Designing a minibinder for the amidotransferase subunit of imidazole glycerol phosphate synthase

The target is the imidazole glycerol phosphate synthase amidotransferase subunit from Campylobacterales.

Target sequence: MDHLKANGMDIAVKTFASSGKPLLGICLGMQLLFDSSEEFGSTQGLGLIPGEVVTFDKSKFDHPLKVPHMGWNELFQQPVGADLSVCPLFDGLAKEFYLYFVHSYHAVCNDKYAIGKTHYGYEFVSAVQNGNIYGIQPHPEKSHENGLKIIENFSKL

Starting binder: LSEKGRAILREALELMDRAQRFPGVAPFLLDPDGGKTVDVAVLELPDAEVSDEDRRRLAEAADAFRRALN

Modelled complex:
Amino acid sequence: MDHLKANGMDIAVKTFASSGKPLLGICLGMQLLFDSSEEFGSTQGLGLIPGEVVTFDKSKFDHPLKVPHMGWNELFQQPVGADLSVCPLFDGLAKEFYLYFVHSYHAVCNDKYAIGKTHYGYEFVSAVQNGNIYGIQPHPEKSHENGLKIIENFSKL
Amino acid sequence: LSEKGRAILREALELMDRAQRFPGVAPFLLDPDGGKTVDVAVLELPDAEVSDEDRRRLAEAADAFRRALN
């Protein structure tokens, strides 16, 4: 099997995305939103957000760090539109707040899709939005109150 | 959310945390009803190995999310 169809959910997720209703991919789910990934081998992503997923480039690290990126780190909210308003997904959270990360790969995409960025050796995109389609790289289920707040906010979209 | 709804959602998050011990499992949250319901879709990469018991636990987490938001 060379594509995402293991339980028929790839078709369901794409169909739902086209409805315009909110959808959130978490960790690997965020990575699958893009066109391709080094992590997936020959498997294509869902292609819902233009971009790709690549491994951390250790030669770019600003100090010695290990891969995978594991642990608590800050997500820095990125401005949405010209008014620099808070993304609805992060309503009630600080401009920078801690979430739990466990990953060896990260997204590379146009900054217009970036709603959050994180620094681990260098800056990478840690959360994205394209219309109704959201993605976060950290694990809200491992992030205590900040994670609960993100899920609560998603439920209100 | 009410305090009861938040407690149920916390339990659902804990169930999801335990269920995500399987590499190659990709969860998606869906909001089909304007903030009244949340559904969960799980994609498995081709080489993921997910047992029937694990699928049941993921289904329990999905049901807990739905209850938290109803």
């Amino acid at each position: 099997m060379d594509h995402l169809k293991a339980n028929g959910m790839d078709i369901a997720v794409k169909t739902f995305a086209s409805s315009g209703k909110p959808l959130l991919g978490i960790c690997l789910g965020m990575q699958l939103l893009f066109d391709s990934s080094e992590e997936f081998g020959s498997t294509q992503g869902l292609g819902l957000i233009p971009g790709e997923v690549v491994t951390f480039d250790k030669s770019k690290f600003d100090h010695p760090l290990k891969v995978p990126h594991m642990g608590w780190n800050e997500l820095f909210q990125q401005p949405v539109g010209a008014d620099l308003s808070v993304c609805p997904l992060f309503d009630g959270l600080a401009k920078e707040f801690y979430l739990y990360f466990v990953h060896s790969y990260h997204a590379v995409c146009n900054d217009k899709y970036a709603i959050g960025k994180t620094h681990y050796g260098y800056e990478f995109v840690s959360a994205v939005q394209n219309g109704n389609i959201y993605g976060i790289q950290p694990h809200p289920e491992k992030s205590h109150e900040n994670g609960l707040k993100i899920i609560e906010n998603f439920s209100k979209l | 959310l009410s305090e009861k709804g938040r407690a149920i959602l916390r339990e659902a998050l804990e169930l999801m945390d335990r269920a995500q011990r399987f590499p190659g499992v990709a969860p998606f949250l869906l909001d089909p009803d304007g903030g009244k319901t949340v559904d969960v879709a799980v994609l498995e990469l081709p080489d993921a190995e997910v047992s029937d018991e694990d699928r049941r636990r993921l289904a329990e987490a999905a049901d807990a999310f739905r209850r938290a938001l109803n």

Nothing here is measured: every structure and outcome comes from a computer prediction.

What do Arg6Glu, Phe28Glu and Leu69Phe do to the starting binder, our first reference?

Prediction: Binding is far weaker, and the model cannot place the candidate reliably. In the reference, binder Arg6 forms salt bridges with target Glu145 and Glu152, Phe28 nestles among target Val13, Leu23, Leu32 and Leu46, and Leu69 touches target Ser155. Putting one glutamate beside acids and another in a greasy patch is probably costly, though the replacements cannot be judged separately.

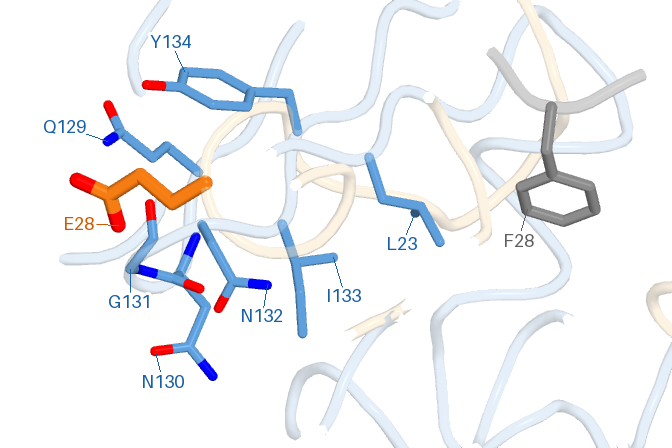
Phe28Glu, overlaid on the reference pose near target Leu23, Ile133 and Tyr134, with the old side chain gray, the new one orange and target residues blue. Throughout, dashed lines are the polar contacts of just the one model drawn; only those that persist from model to model count as bonds in the text.

How do Leu29Val and Asp31Lys fare?

Prediction: The modelled interface improves, and this candidate becomes the reference. Both positions keep their backbone hydrogen bonds, to target Leu24 and Pro22 respectively. The smaller Val29 gives up packing against target Ile26 and Ile151, while Lys31 reaches target Ser155 and Leu157 and hydrogen bonds to the Ser155 backbone. Lysine's long reach plausibly supplies the gain.

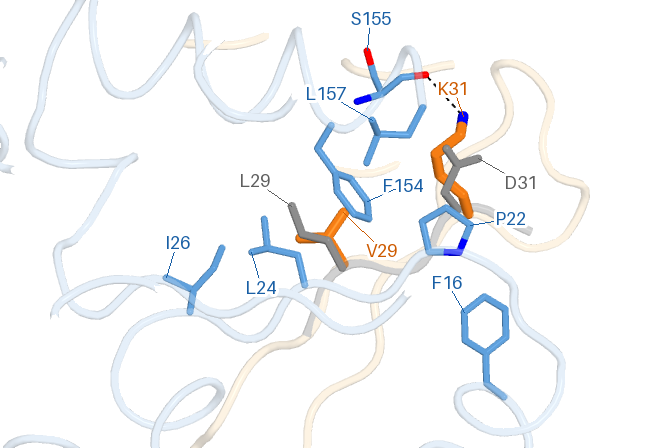
Asp31Lys and Leu29Val, with target Pro22, Leu24, Phe154 and Ser155.

What about Leu9Gln with Pro46Gln?

Prediction: Binding is expected to be weaker. Binder Leu9 rests on target Leu148 and Ile151, whereas Gln9 leaves Leu148 and hydrogen bonds to target Ser155. In a binder loop, position 46 trades packing on target Leu4 for a backbone hydrogen bond to His3. The new polar bonds may not repay the lost hydrophobic contact.

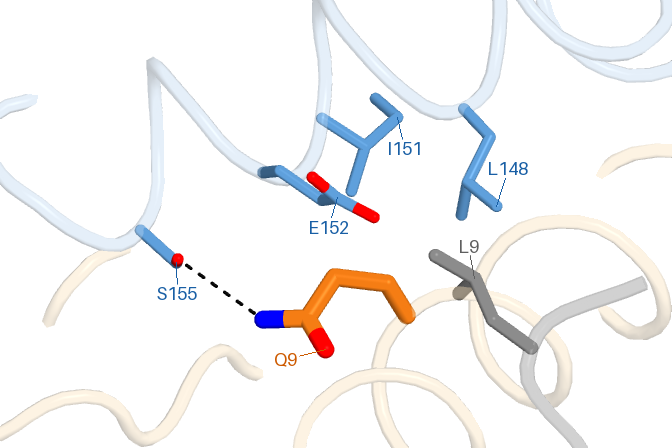
Leu9Gln, with target Leu148, Ile151, Glu152 and Ser155.

What happens with Leu9Phe and Pro32Leu?

Prediction: The modelled interface deteriorates. Binder Phe9 meets target Leu148 and Ile151 just as leucine does, so the ring finds no new partner. Leu32 gains target Phe16 but loses a backbone hydrogen bond to target Lys21, and neighbouring Lys31 slips off target Leu157. A disturbed binder loop could be responsible.

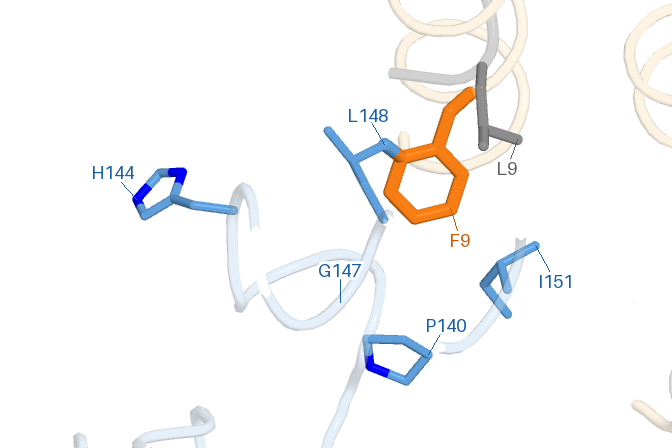
Leu9Phe, with target His144, Leu148 and Ile151.

How does the binder respond to Val25Gln and Val42Arg?

Prediction: It is far less likely to bind, by the model, which finds no trustworthy arrangement of the pair. The two valines lie on binder strands and only graze target Leu28 and Met9, respectively, so their contacts hardly explain this. Valine favors strands, and these may support the binder's own fold.

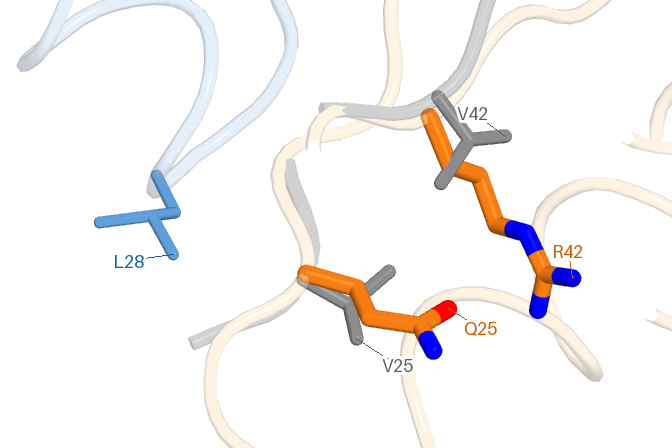
Val42Arg and Val25Gln, with target Leu28.

What comes of Leu1Val, Gly24Pro and Val38Ile, all in binder loops?

Prediction: The combination is harmful in the model. Val1 still touches target Glu152 but loses the backbone hydrogen bond to it. Pro24, like the glycine, only brushes target Leu28, and Ile38 adds target Phe154 to its contact with Ser155. The lost bond or proline's stiffness may outweigh the extra packing.

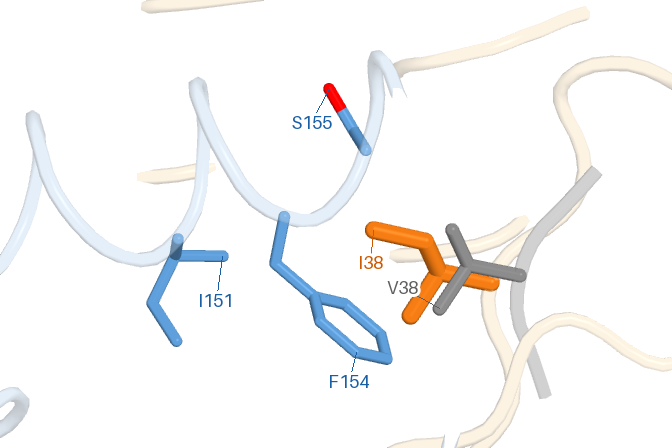
Val38Ile, with target Ile151, Phe154 and Ser155.

What does Glu44Leu do alone?

Prediction: The replacement is predicted to be helpful, and it enters the reference. On the binder's second strand, Glu44 skims target Lys5, while Leu44 skims target Leu4 and Ala6. Elsewhere, binder Arg10 and Leu13 gain packing as Leu9 and Ala26 lose some. These contacts offer no clear explanation.

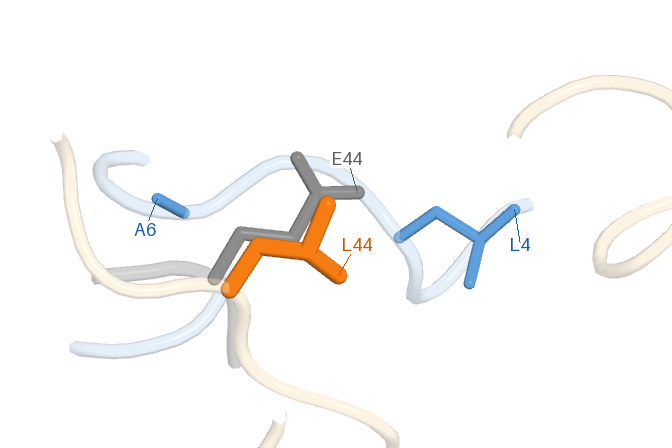
Glu44Leu, with target Leu4 and Ala6.

And Leu43Tyr, next door?

Prediction: Computed binding is about the same, so the reference stands. Tyrosine covers target Met9, Asp10 and Leu32, as leucine does, suggesting room for either large side chain. Farther away, binder Arg6 loses its salt bridge to target Glu145.

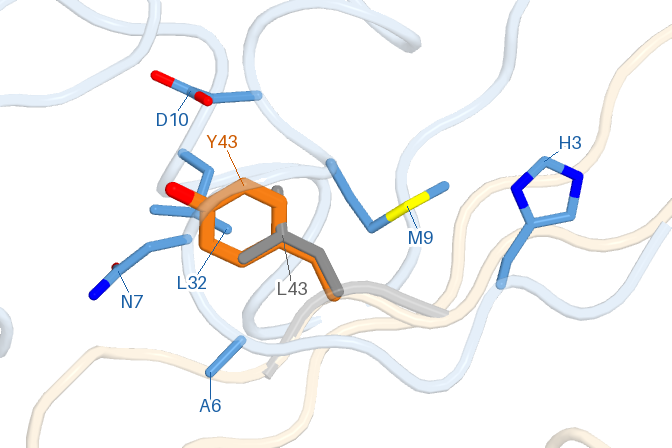
Leu43Tyr, with target Met9, Asp10 and Leu32.

Where do Leu13Ala, Val29Leu and Gly34Asp lead?

Prediction: Modelled binding is far stronger, and all three are carried forward. In the binder's first helix, Leu13 contacts target Pro140, Glu141, Leu148 and Ile151, while Ala13 keeps only Glu141. Binder Ile8 now meets target Leu148 and Ile151, and Arg6 loses its salt bridges, suggesting that the helix resettles. The restored Leu29 regains target Ile26, and Asp34 makes no lasting contact. Either the helix or the fuller strand packing could account for the gain.

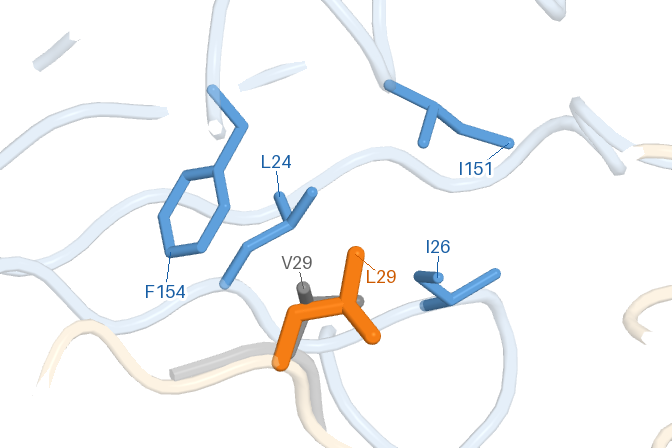
Val29Leu, with target Leu24, Ile26, Ile151 and Phe154.

What is the effect of Gly5Tyr?

Prediction: This candidate is predicted to bind worse. Gly5, in the binder's first helix, scarcely reaches target Leu148, whereas tyrosine leans on it and hydrogen bonds to target Glu152. The added contacts do not explain the decline, though the bulky ring might hinder the helix's fit.

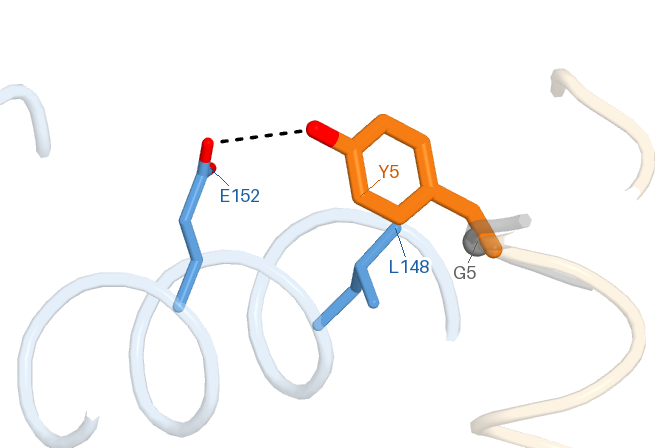
Gly5Tyr, with target Leu148 and Glu152.

How do Ala13Ser and Lys31Pro compare with the reference?

Prediction: The modelled interface deteriorates sharply. Binder Ser13 keeps alanine's contact with target Glu141. Pro31 sits against target Phe16, Lys21 and Pro22, but the hydrogen bonds to target Pro22 and Ser155 vanish, as does the one from binder Pro32 to target Lys21. Proline has no backbone amide hydrogen to donate, making it the likelier culprit.

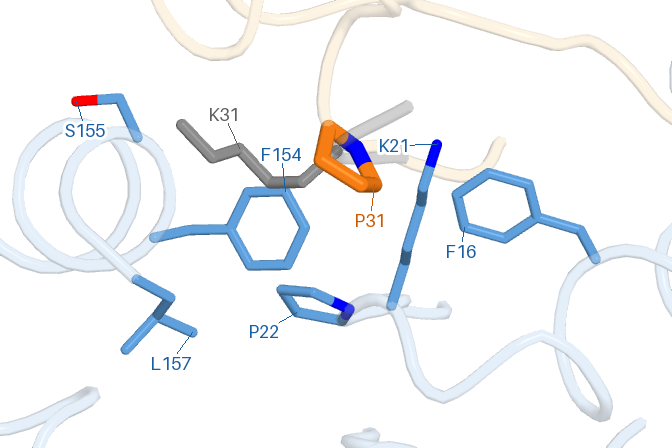
Lys31Pro, with target Phe16, Lys21, Pro22 and Ser155.

What follows from Lys31Val, Arg57Ile and Asp63Glu?

Prediction: Computed binding is weaker. Binder Val31 still touches target Pro22 and Phe154 but lacks lysine's hydrogen bonds, and the binder shifts, its Asp33 gaining a salt bridge to target Lys21. In its second helix, position 57 has no stable contact either way, and position 63 loses target Met1. The missing bonds at position 31 are again a plausible cause.

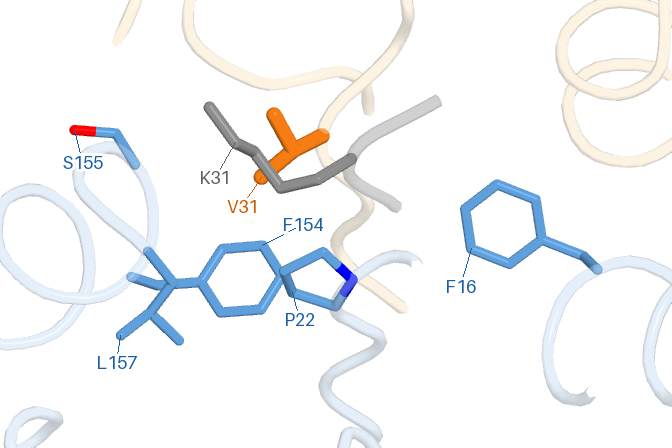
Lys31Val, with target Pro22, Phe154 and Ser155.

What about Leu1Met, Gln20Glu and Leu43Tyr together?

Prediction: The candidate is more likely to bind, by the model, and becomes the reference. Binder Met1 extends leucine's contact with target Glu145 to His144 and Leu148. Tyr43 exchanges target Met9 for Leu4 and Leu32, while Glu20 brings a negative charge near target Glu141. Since Leu43Tyr alone is neutral in an earlier reference and like charges repel, methionine is an appealing but unproven explanation.

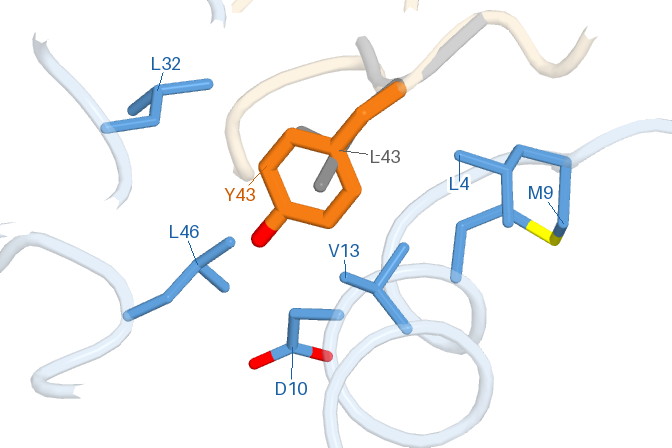
Leu43Tyr, with target Leu4, Asp10, Leu32 and Leu46.

How do Asp39Ile, Ala41Leu and Asp63Thr turn out?

Prediction: They are predicted to be very harmful. On the binder's second strand, position 41 moves from target Leu4 to Met9, while positions 39 and 63 have no persistent contact before or after. The binder shifts, and its Met1 leaves target His144, Glu145 and Leu148 for Glu152. The larger Leu41 may push it out of place.

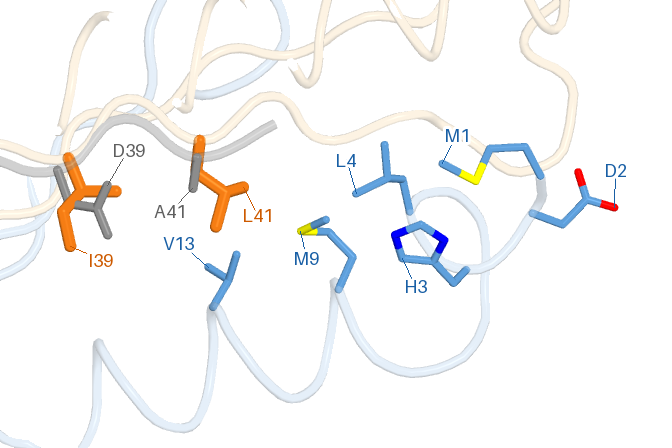
Ala41Leu and Asp39Ile, with target Leu4, Met9 and Val13.

What does Pro46Glu do?

Prediction: It is harmless in the model but brings no clear gain, so the reference keeps proline. Neither residue at this binder loop position engages the target consistently, which probably explains the indifference.

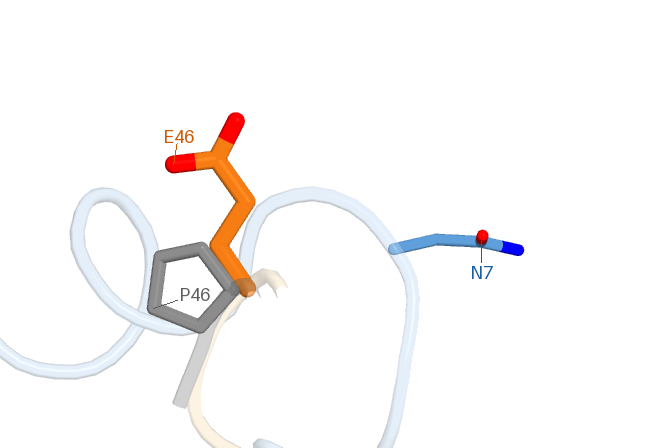
Pro46Glu, with target Asn7.

What happens with Glu20Asp and Pro27Val?

Prediction: The candidate is predicted to bind better, and both replacements are kept. The shorter Asp20 no longer sits close to the like charge of target Glu141 and just grazes target His139. On the binder's first strand, Pro27 only brushes the target in the reference, whereas Val27 makes a backbone hydrogen bond with target Ile26. Reduced repulsion and firmer strand pairing may both contribute.

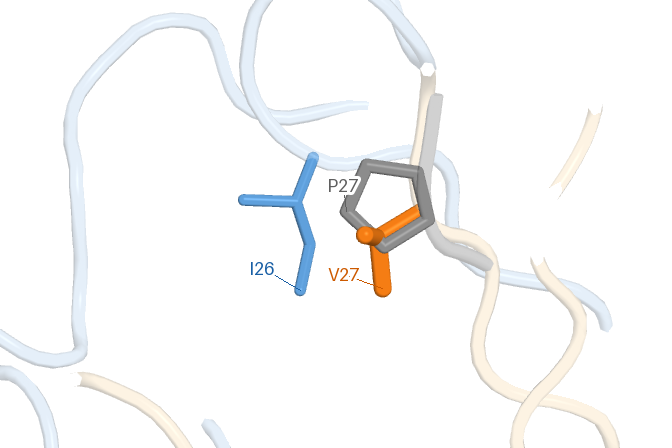
Pro27Val, with target Ile26.

That candidate is the best overall, with predicted binding far stronger than at the start. It carries Leu1Met, Leu13Ala, Gln20Asp, Pro27Val, Asp31Lys, Gly34Asp, Leu43Tyr and Glu44Leu.

Final binder: MSEKGRAILREAAELMDRADRFPGVAVFLLKPDDGKTVDVAVYLLPDAEVSDEDRRRLAEAADAFRRALN

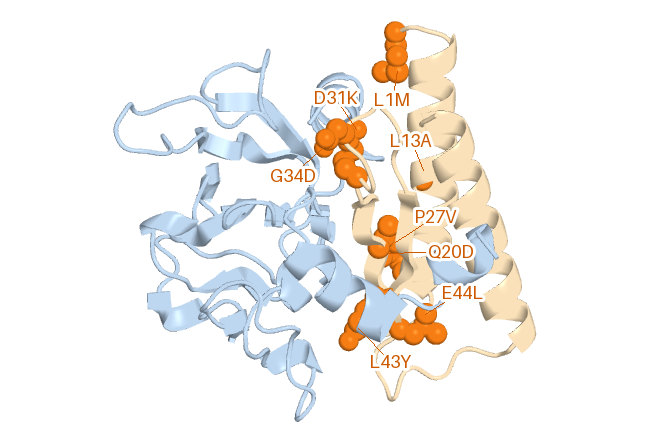
The final complex, with the target pale blue, the binder pale orange and side chains that differ from the start as orange spheres.

The predictions favor a binder that pairs backbone to backbone with the target, through Val27, Leu29 and Lys31 opposite target Ile26, Leu24 and Pro22. Large hydrophobic side chains surround this pairing: binder Phe28 among target Val13, Leu23, Leu32 and Leu46, leucines at 29, 30 and 45, and leucine or tyrosine at 43. Lysine suits position 31, where it also reaches the backbone of target Ser155.

Along the binder's first helix and the end preceding it, the predictions favor nonpolar Met1, Ile8 and Leu9 around target Leu148, a small Ala13 and nonpolar Met16 against target Glu141, and acidic Asp17 opposite target Lys142. They argue against tyrosine at binder position 5. With less certainty, because these replacements come in groups, they also discourage charge at 28, proline or valine at 31, glutamine or phenylalanine at 9, long polar side chains at 25 and 42, and extra bulk at 41.